Side-chain changes in a nanobody designed against a DUF4325 domain-containing protein

The target is a DUF4325 domain-containing protein from a Chloroflexota bacterium: MDIALQAEPLYKDGSRSAGAQFAARLMAYLSESPDNRVVIDFSGVRTLGTGFADEAFGRLFLRLGAATFLSQLTFSNATRTVAASIDRAITMRVDSGASPEQFNNKVDS

The starting nanobody, numbered sequentially along its chain, is: QVQLVESGGALVQPGGSLRLSCAASGFTDYIFLMRWYRQAPGKEREWVAGMIRLTGVPSYEDSVKGRFTISRDDARNTVYLQMNSLKPEDTAVYYCNVFSSNNYWGQGTQVTVSS

Here is the predicted structure of the unmutated complex.
Amino acid sequence: MDIALQAEPLYKDGSRSAGAQFAARLMAYLSESPDNRVVIDFSGVRTLGTGFADEAFGRLFLRLGAATFLSQLTFSNATRTVAASIDRAITMRVDSGASPEQFNNKVDS
Amino acid sequence: QVQLVESGGALVQPGGSLRLSCAASGFTDYIFLMRWYRQAPGKEREWVAGMIRLTGVPSYEDSVKGRFTISRDDARNTVYLQMNSLKPEDTAVYYCNVFSSNNYWGQGTQVTVSS
Repeated sequence: MDIALQAEPLYKDGSRSAGAQFAARLMAYLSESPDNRVVIDFSGVRTLGTGFADEAFGRLFLRLGAATFLSQLTFSNATRTVAASIDRAITMRVDSGASPEQFNNKVDS
Repeated sequence: QVQLVESGGALVQPGGSLRLSCAASGFTDYIFLMRWYRQAPGKEREWVAGMIRLTGVPSYEDSVKGRFTISRDDARNTVYLQMNSLKPEDTAVYYCNVFSSNNYWGQGTQVTVSS
């Protein structure tokens, strides 16, 4: 599955709720088979909103687990700012000790 | 110019150990992901181990858990894979992968485990 993020309606929405929906779509696909792969192309994406990044990638990392995330998800064409945003979103979730039940739709904007 | 150079691949007996190194140079951008892959003859390249820069939390494919350890030296921009209790099925070309602005791959280092 190849995703051009700039063209994605959920990215264009950019809200925390849209990030959560994006993560749910990816998790459903990636969890079906260890052979499923997603490539996310960040061409044209200059920034990620904090809430979107938290839900789309931070939450996704916790739900998939590190092994699935690192083996089945690939990124391309990210700016330094975008890559750092994703890394920070994951780190905040990992440092908080968050679990699936702590995924309570808090608004961060 | 960005370069990744893997080293440490060798021929080793079953039960032996090897340490692979991946030296990254020419990076001025933020390195986000550091990963090891391997490709056995006649098989597709598969993910072995990885870590995310800021968390530093390592993760492993099931078949190598408890035997392989990924680590890094940020001062030298080097990623390591310590491989213990090697088995014939670990025989492969091992590739370093780093994601920054894009994916970068090394040329690979051959690991052969046979008696």

Every structure and binding outcome described here is a computational prediction, not a measurement.

1. The change F99→M replaces an aromatic ring in the binder's CDR3 with a flexible thioether chain. The starting design, which serves as the working design, has no reliable placement on the target, so F99 has no known partners. For this variant, the predicted strength of binding shrinks. Its placement is also uncertain, leaving no contacts to explain the loss, and F99 stays.

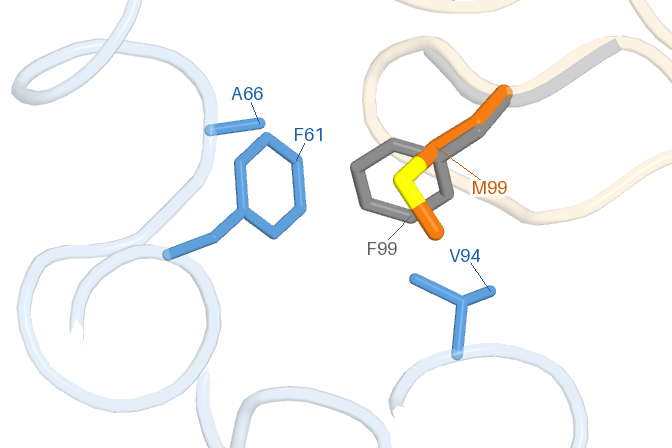
F99→M near target F61, A66 and V94, with the old binder laid onto the new pose; in all close-ups the old side chain is gray, the new one orange and the target's residues blue. Here and below, any dashes link polar atoms that lie close in one sampled model; the text counts only contacts that most of the models share.

2. L33→V shortens a hydrophobic CDR1 side chain whose neighbors on the target are undetermined. Its effect on binding is evaluated, and the predicted call is neutral. Valine is smaller and branches nearer the backbone, but neither property settles how the binder sits. The working design keeps L33.

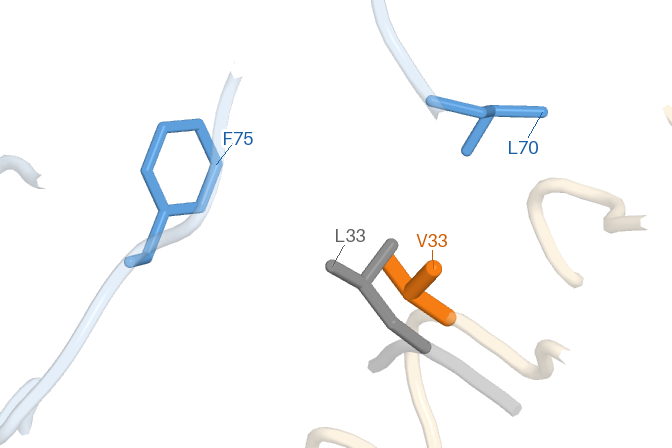
L33→V beside target L70 and F75.

3. V57→I adds a carbon to a branched CDR2 residue with no established contacts. If the binder undergoes this change, its complex is expected to form about as readily. The binding mode remains unresolved, and the mild increase in size appears to matter little here. V57 is retained.

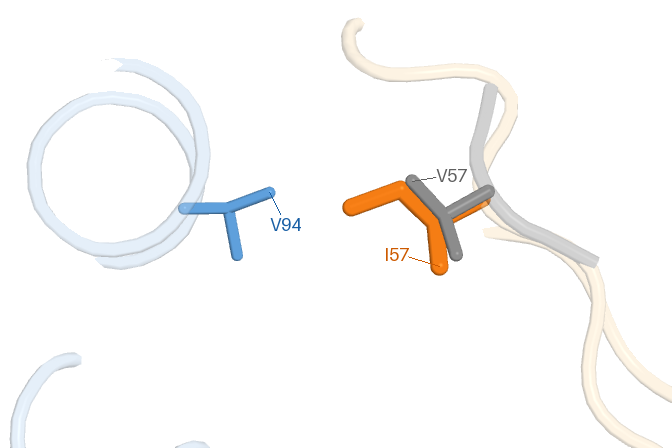
V57→I near target V94.

4. N103→I exchanges a polar amide in CDR3, as yet without assignable partners, for a hydrocarbon. The computed binding outcome, with the working design as the point of comparison, is a loss. Isoleucine cannot form side-chain hydrogen bonds, a possible cause that the uncertain structure cannot confirm. The change is dropped.

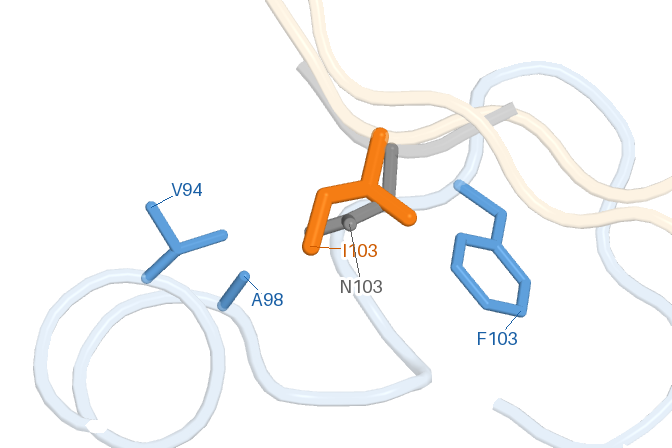
Binder N103→I near target V94, A98 and F103, with the old binder laid onto the new pose.

5. F99→S puts a small hydroxyl group in place of the CDR3 ring, whose contacts are still unknown. Carrying it, the binder is predicted to attach less firmly. No dependable complex emerges, but since methionine also fares worse, the position may need the broad, flat surface of a ring. F99 stays.

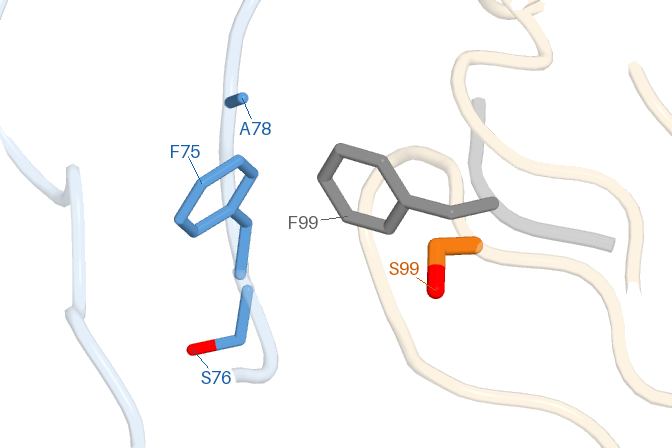
F99→S beside target F75, S76 and A78.

6. R35→Y trades a long, positively charged CDR1 side chain of undetermined role for a neutral aromatic one. Against the working design, the variant's modelled binding is judged worse. The loss of charge or of flexible reach could be responsible, though neither model is certain enough to tell. R35 is kept.

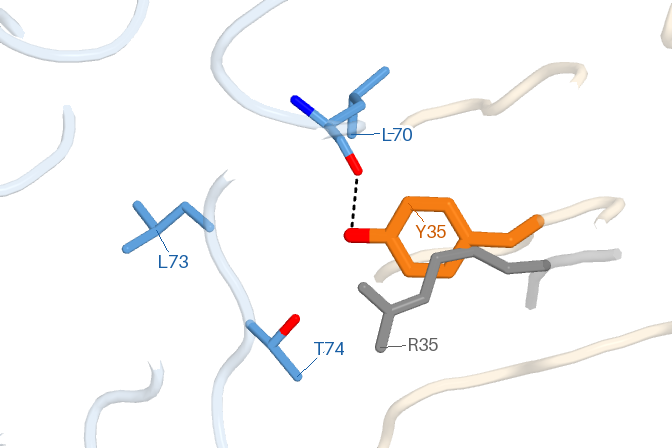
R35→Y beside target L70, L73 and T74.

7. I52→M replaces a branched CDR2 residue, again without defined partners, with an unbranched one of similar volume. For this variant, the predicted strength of binding persists at about the same level. The binder's orientation stays in doubt, and the preserved hydrophobic character may be why so little changes. The working design keeps I52.

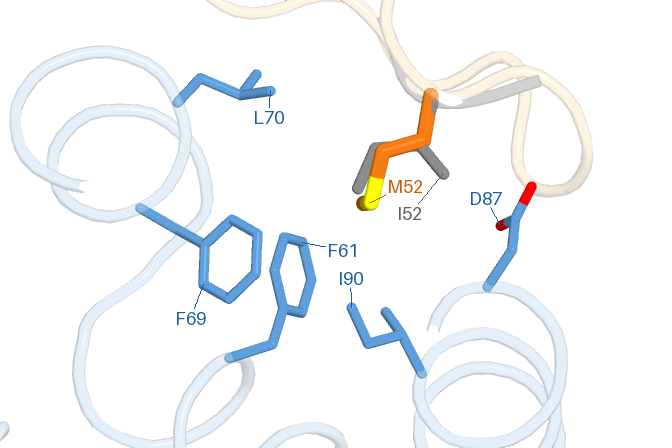
I52→M among target F61, F69, L70, D87 and I90.

8. F32→Y adds a hydroxyl to a CDR1 ring whose surroundings in the complex are unresolved. The predicted effect on binding is unfavorable. A hydroxyl is costly to bury without a hydrogen-bond partner, but the variant offers no trustworthy contacts with which to test that explanation. F32 remains.

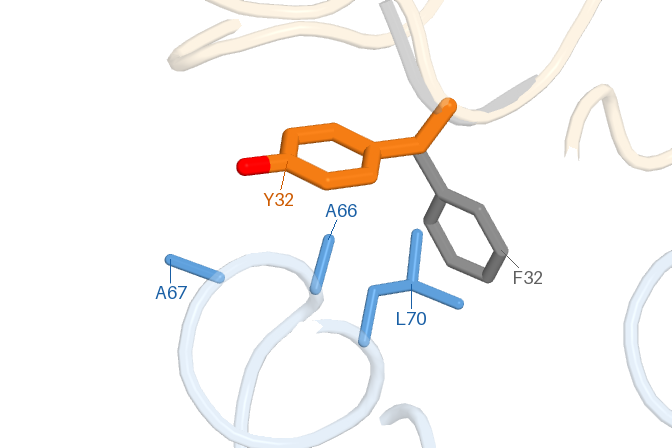
F32→Y near target A66, A67 and L70, with the old binder laid onto the new pose.

9. G50→W installs the largest side chain at a CDR2 position that has none, and no known contact. With this change, the complex is expected to form less readily. The indole may crowd neighboring binder residues or obstruct the target, although the placement is too uncertain to show either. Glycine stays.

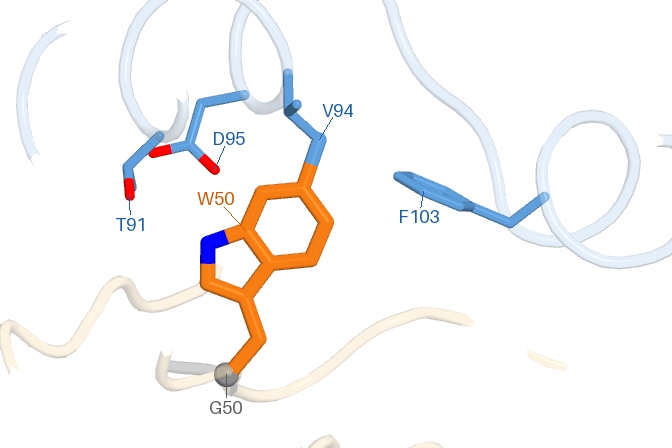
G50→W near target T91, V94, D95 and F103, with the old binder laid onto the new pose.

10. R35→T shortens the CDR1 arginine, still without identified partners, to a small polar residue. The computed binding outcome is a loss, and the geometry remains unsettled. A large and a small neutral replacement have both fared worse, which suggests that arginine's charge or hydrogen-bonding tip matters more than its bulk. R35 is retained.

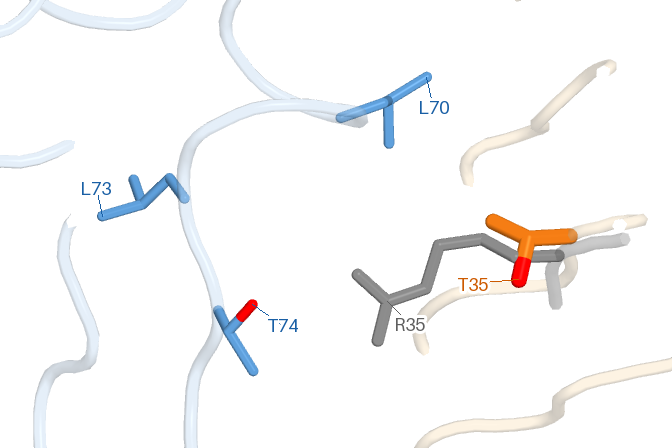
R35→T beside target L70, L73 and T74.

11. S101→F substitutes a large nonpolar ring for a small CDR3 residue with no assigned contacts. Carrying it, the binder is predicted to attach less firmly. The loop may lack room for the ring, but there is no reliable structure in which to check. The change is set aside.

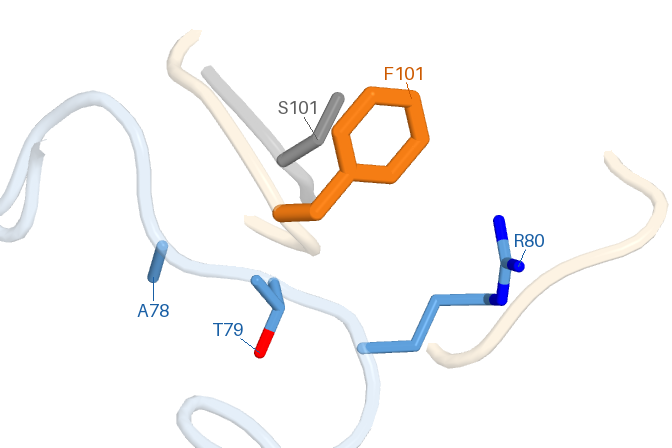
S101→F beside target A78, T79 and R80.

12. I52→H introduces a polar ring at the CDR2 isoleucine, whose partners remain undefined. The variant's modelled binding is judged worse than that of the working design. Its contacts are equally unclear, yet the tolerance of methionine and not histidine suggests a preference for nonpolar side chains. I52 stays.

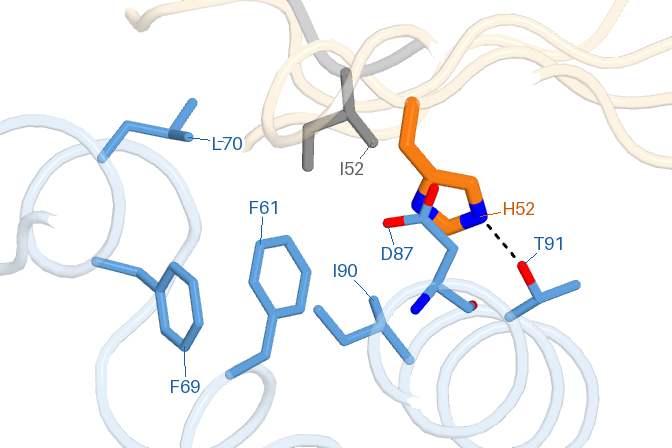
I52→H among target F61, F69, L70, D87, I90 and T91.

13. Y30→M removes both ring and hydroxyl from a CDR1 residue that has no established contact. For this variant, the predicted strength of binding is essentially unchanged. With the binder still not securely placed, the result hints only that neither feature is critical in this background. Y30 is kept.

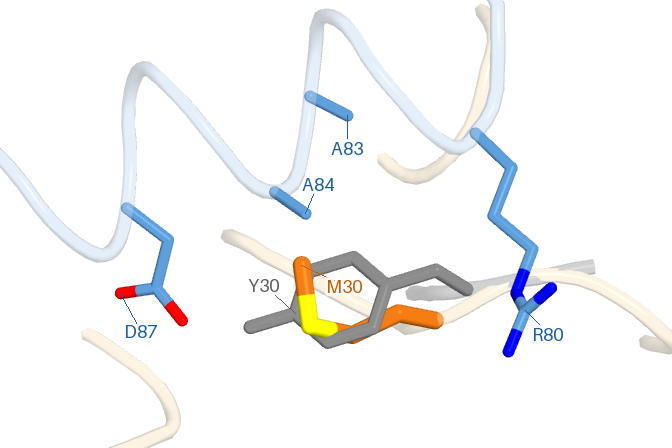
Y30→M beside target R80, A83, A84 and D87.

14. S101→W places an indole at the CDR3 serine, whose contacts are still unassigned. The change is evaluated for its effect on binding, and the predicted call is unfavorable. The structure is again inconclusive, but the agreement with phenylalanine suggests that large aromatic groups suit this position poorly. The working design is unchanged.

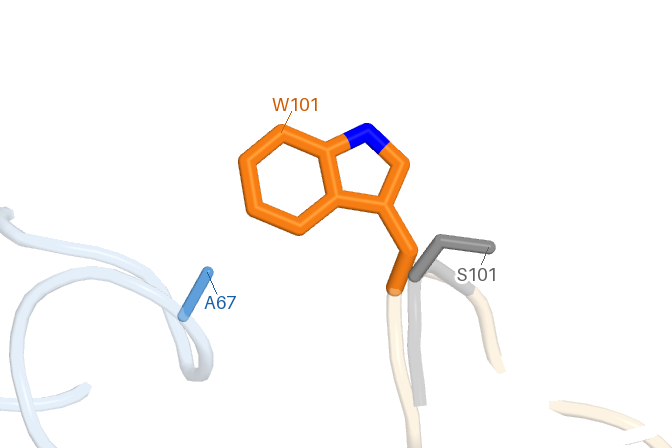
S101→W near target A67, with the old binder laid onto the new pose.

15. R53→V replaces a charged CDR2 residue of unknown interactions with a short hydrophobic one. If the binder undergoes this change, its complex is expected to form less readily. Arginine may supply useful charge or solvent-facing polarity, though no dependable contacts account for the result. R53 remains.

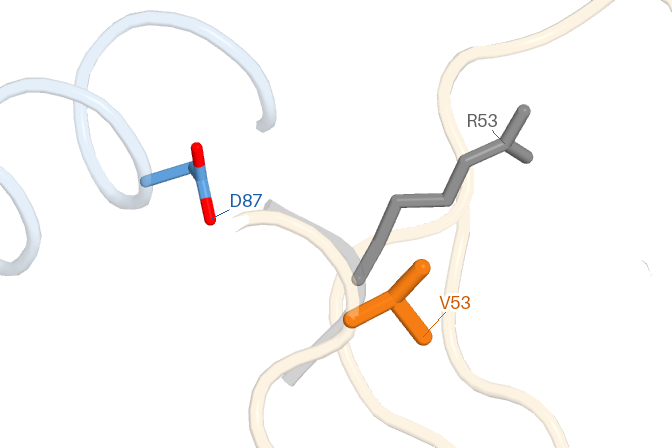
R53→V near target D87.

16. S101→T adds a methyl group to the same CDR3 serine, which has no defined partners. The computed binding outcome, relative to the working design, is a gain, and the binder now has a credible position on the target. The backbone of T101 hydrogen-bonds to the backbone of target loop residues N77 and A78, and T101 also rests against A78. Serine has the same backbone groups, so the benefit probably comes from threonine's branch, which favors an extended conformation and adds a little nonpolar surface without the bulk of phenylalanine or tryptophan. This variant becomes the working design.

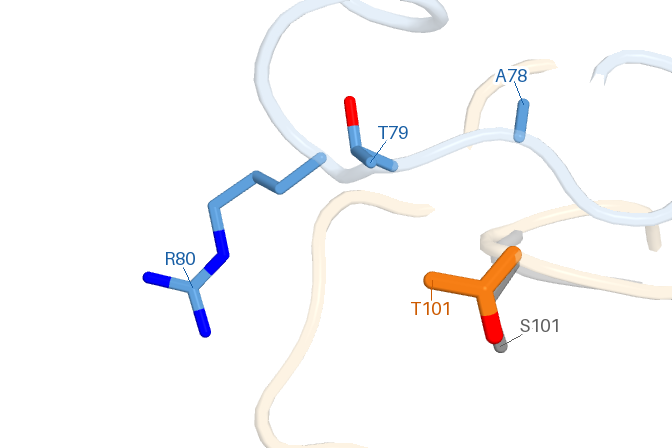
S101→T beside target A78, T79 and R80.

17. L33→I moves the branch point of a CDR1 side chain that, in the working design, lies against F75 on a target strand. Carrying this change, the binder is predicted to attach much more firmly. I33 still meets F75, while elsewhere binder T101 gains contact with target T79 and binder Y30 loses contact with target R80. These small shifts do not by themselves explain so large an effect. Isoleucine may fit the ring more closely or steady the local backbone. Valine shares that branching and was neutral, so the extra carbon may matter, although valine was tried before T101 was present. I33 joins T101 in the working design.

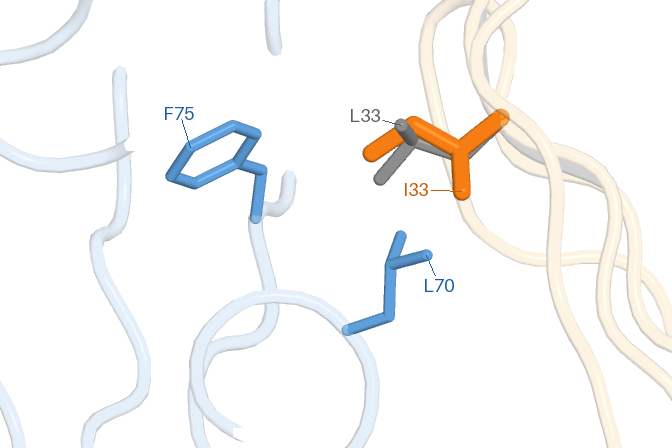
L33→I beside target L70 and F75.

18. F32→A removes a CDR1 ring that nestles among target F75 and the helical residues A83, I86, D87 and I90. Against the working design, the variant's modelled binding is judged worse. A32 reaches only D87, and binder F99 gains contact with target A83 while leaving S76. The ring probably fills a largely hydrophobic space between strand and helix that a methyl group cannot. The earlier loss with tyrosine is consistent with a site that also disfavors added polarity or length. F32 is retained.

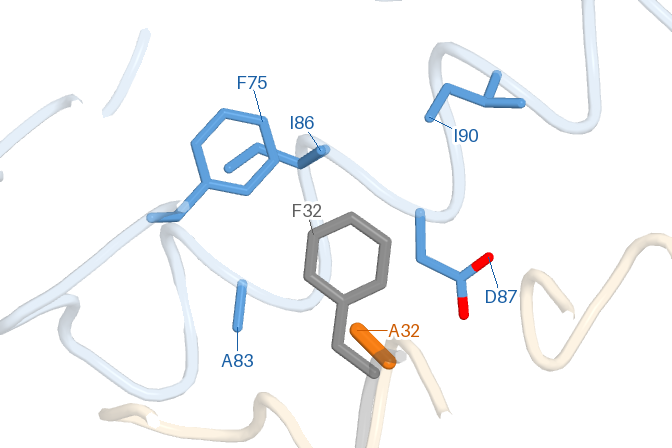
F32→A among target F75, A83, I86, D87 and I90.

19. L54→S makes a CDR2 residue small and polar. The leucine lies against D87 and T91 on the target helix and hydrogen-bonds to D87 through its own backbone. For this variant, the predicted strength of binding grows substantially. S54 gives up that packing and forms a side-chain hydrogen bond to D87. Elsewhere, binder I52 loses contact with target L70, and binder F99 with target S76. A hydroxyl probably suits the charged aspartate better than a hydrocarbon that screens it from water, enough to outweigh the lost packing. The change is carried forward.

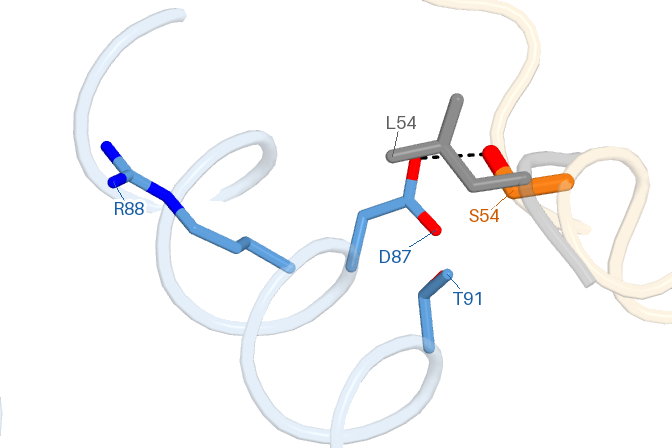
L54→S beside target D87, R88 and T91.

The best design overall combines L33→I/L54→S/S101→T. It is predicted to bind far better than the starting nanobody, and its interface is modelled with confidence.

Its sequence is: QVQLVESGGALVQPGGSLRLSCAASGFTDYIFIMRWYRQAPGKEREWVAGMIRSTGVPSYEDSVKGRFTISRDDARNTVYLQMNSLKPEDTAVYYCNVFSTNNYWGQGTQVTVSS

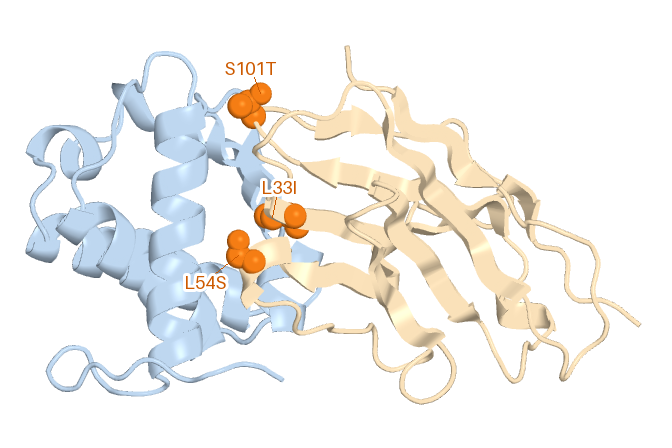
The final complex, with the target in pale blue, the binder in pale orange and the side chains that differ from the start as orange spheres.

The predictions favor a binder that covers the target's hydrophobic patch around F75 with closely fitted side chains. Binder F32 spans target F75, A83, I86, D87 and I90, while binder I33 and F99 also meet F75, and binder I52 lies against target F61 and I90. Phenylalanine is the preferred residue among those tried at 32 and 99, isoleucine at 33, and a nonpolar chain at 52.

Along the target's strand and adjoining loop, the predictions favor hydrogen bonds to exposed backbone. Binder R35 bonds to the main chain of target L70 and L73, binder N103 to that of F75, and binder T101 pairs its own backbone with N77 and A78. These positions appear to call for a long hydrogen-bond donor, an amide and a small branched residue, respectively. Beside target D87, a small hydroxyl at binder position 54 is preferred to leucine.

Other modelled contacts were not tested by any change. Binder D29 forms a salt bridge with target R80, N102 hydrogen-bonds to target N77, W47 covers target A67, L70 and S71, S59 meets target A66 and A67, and T55 touches target V94.

The predictions disfavor large aromatic groups at binder positions 50 and 101, a polar ring at 52, tyrosine or alanine at 32, and the replacements tried for R35, R53, F99 and N103. Most of these warnings come from variants without a reliable placement, so their structural causes remain tentative. Overall, the predictions favor precise shape and matched polarity over added bulk.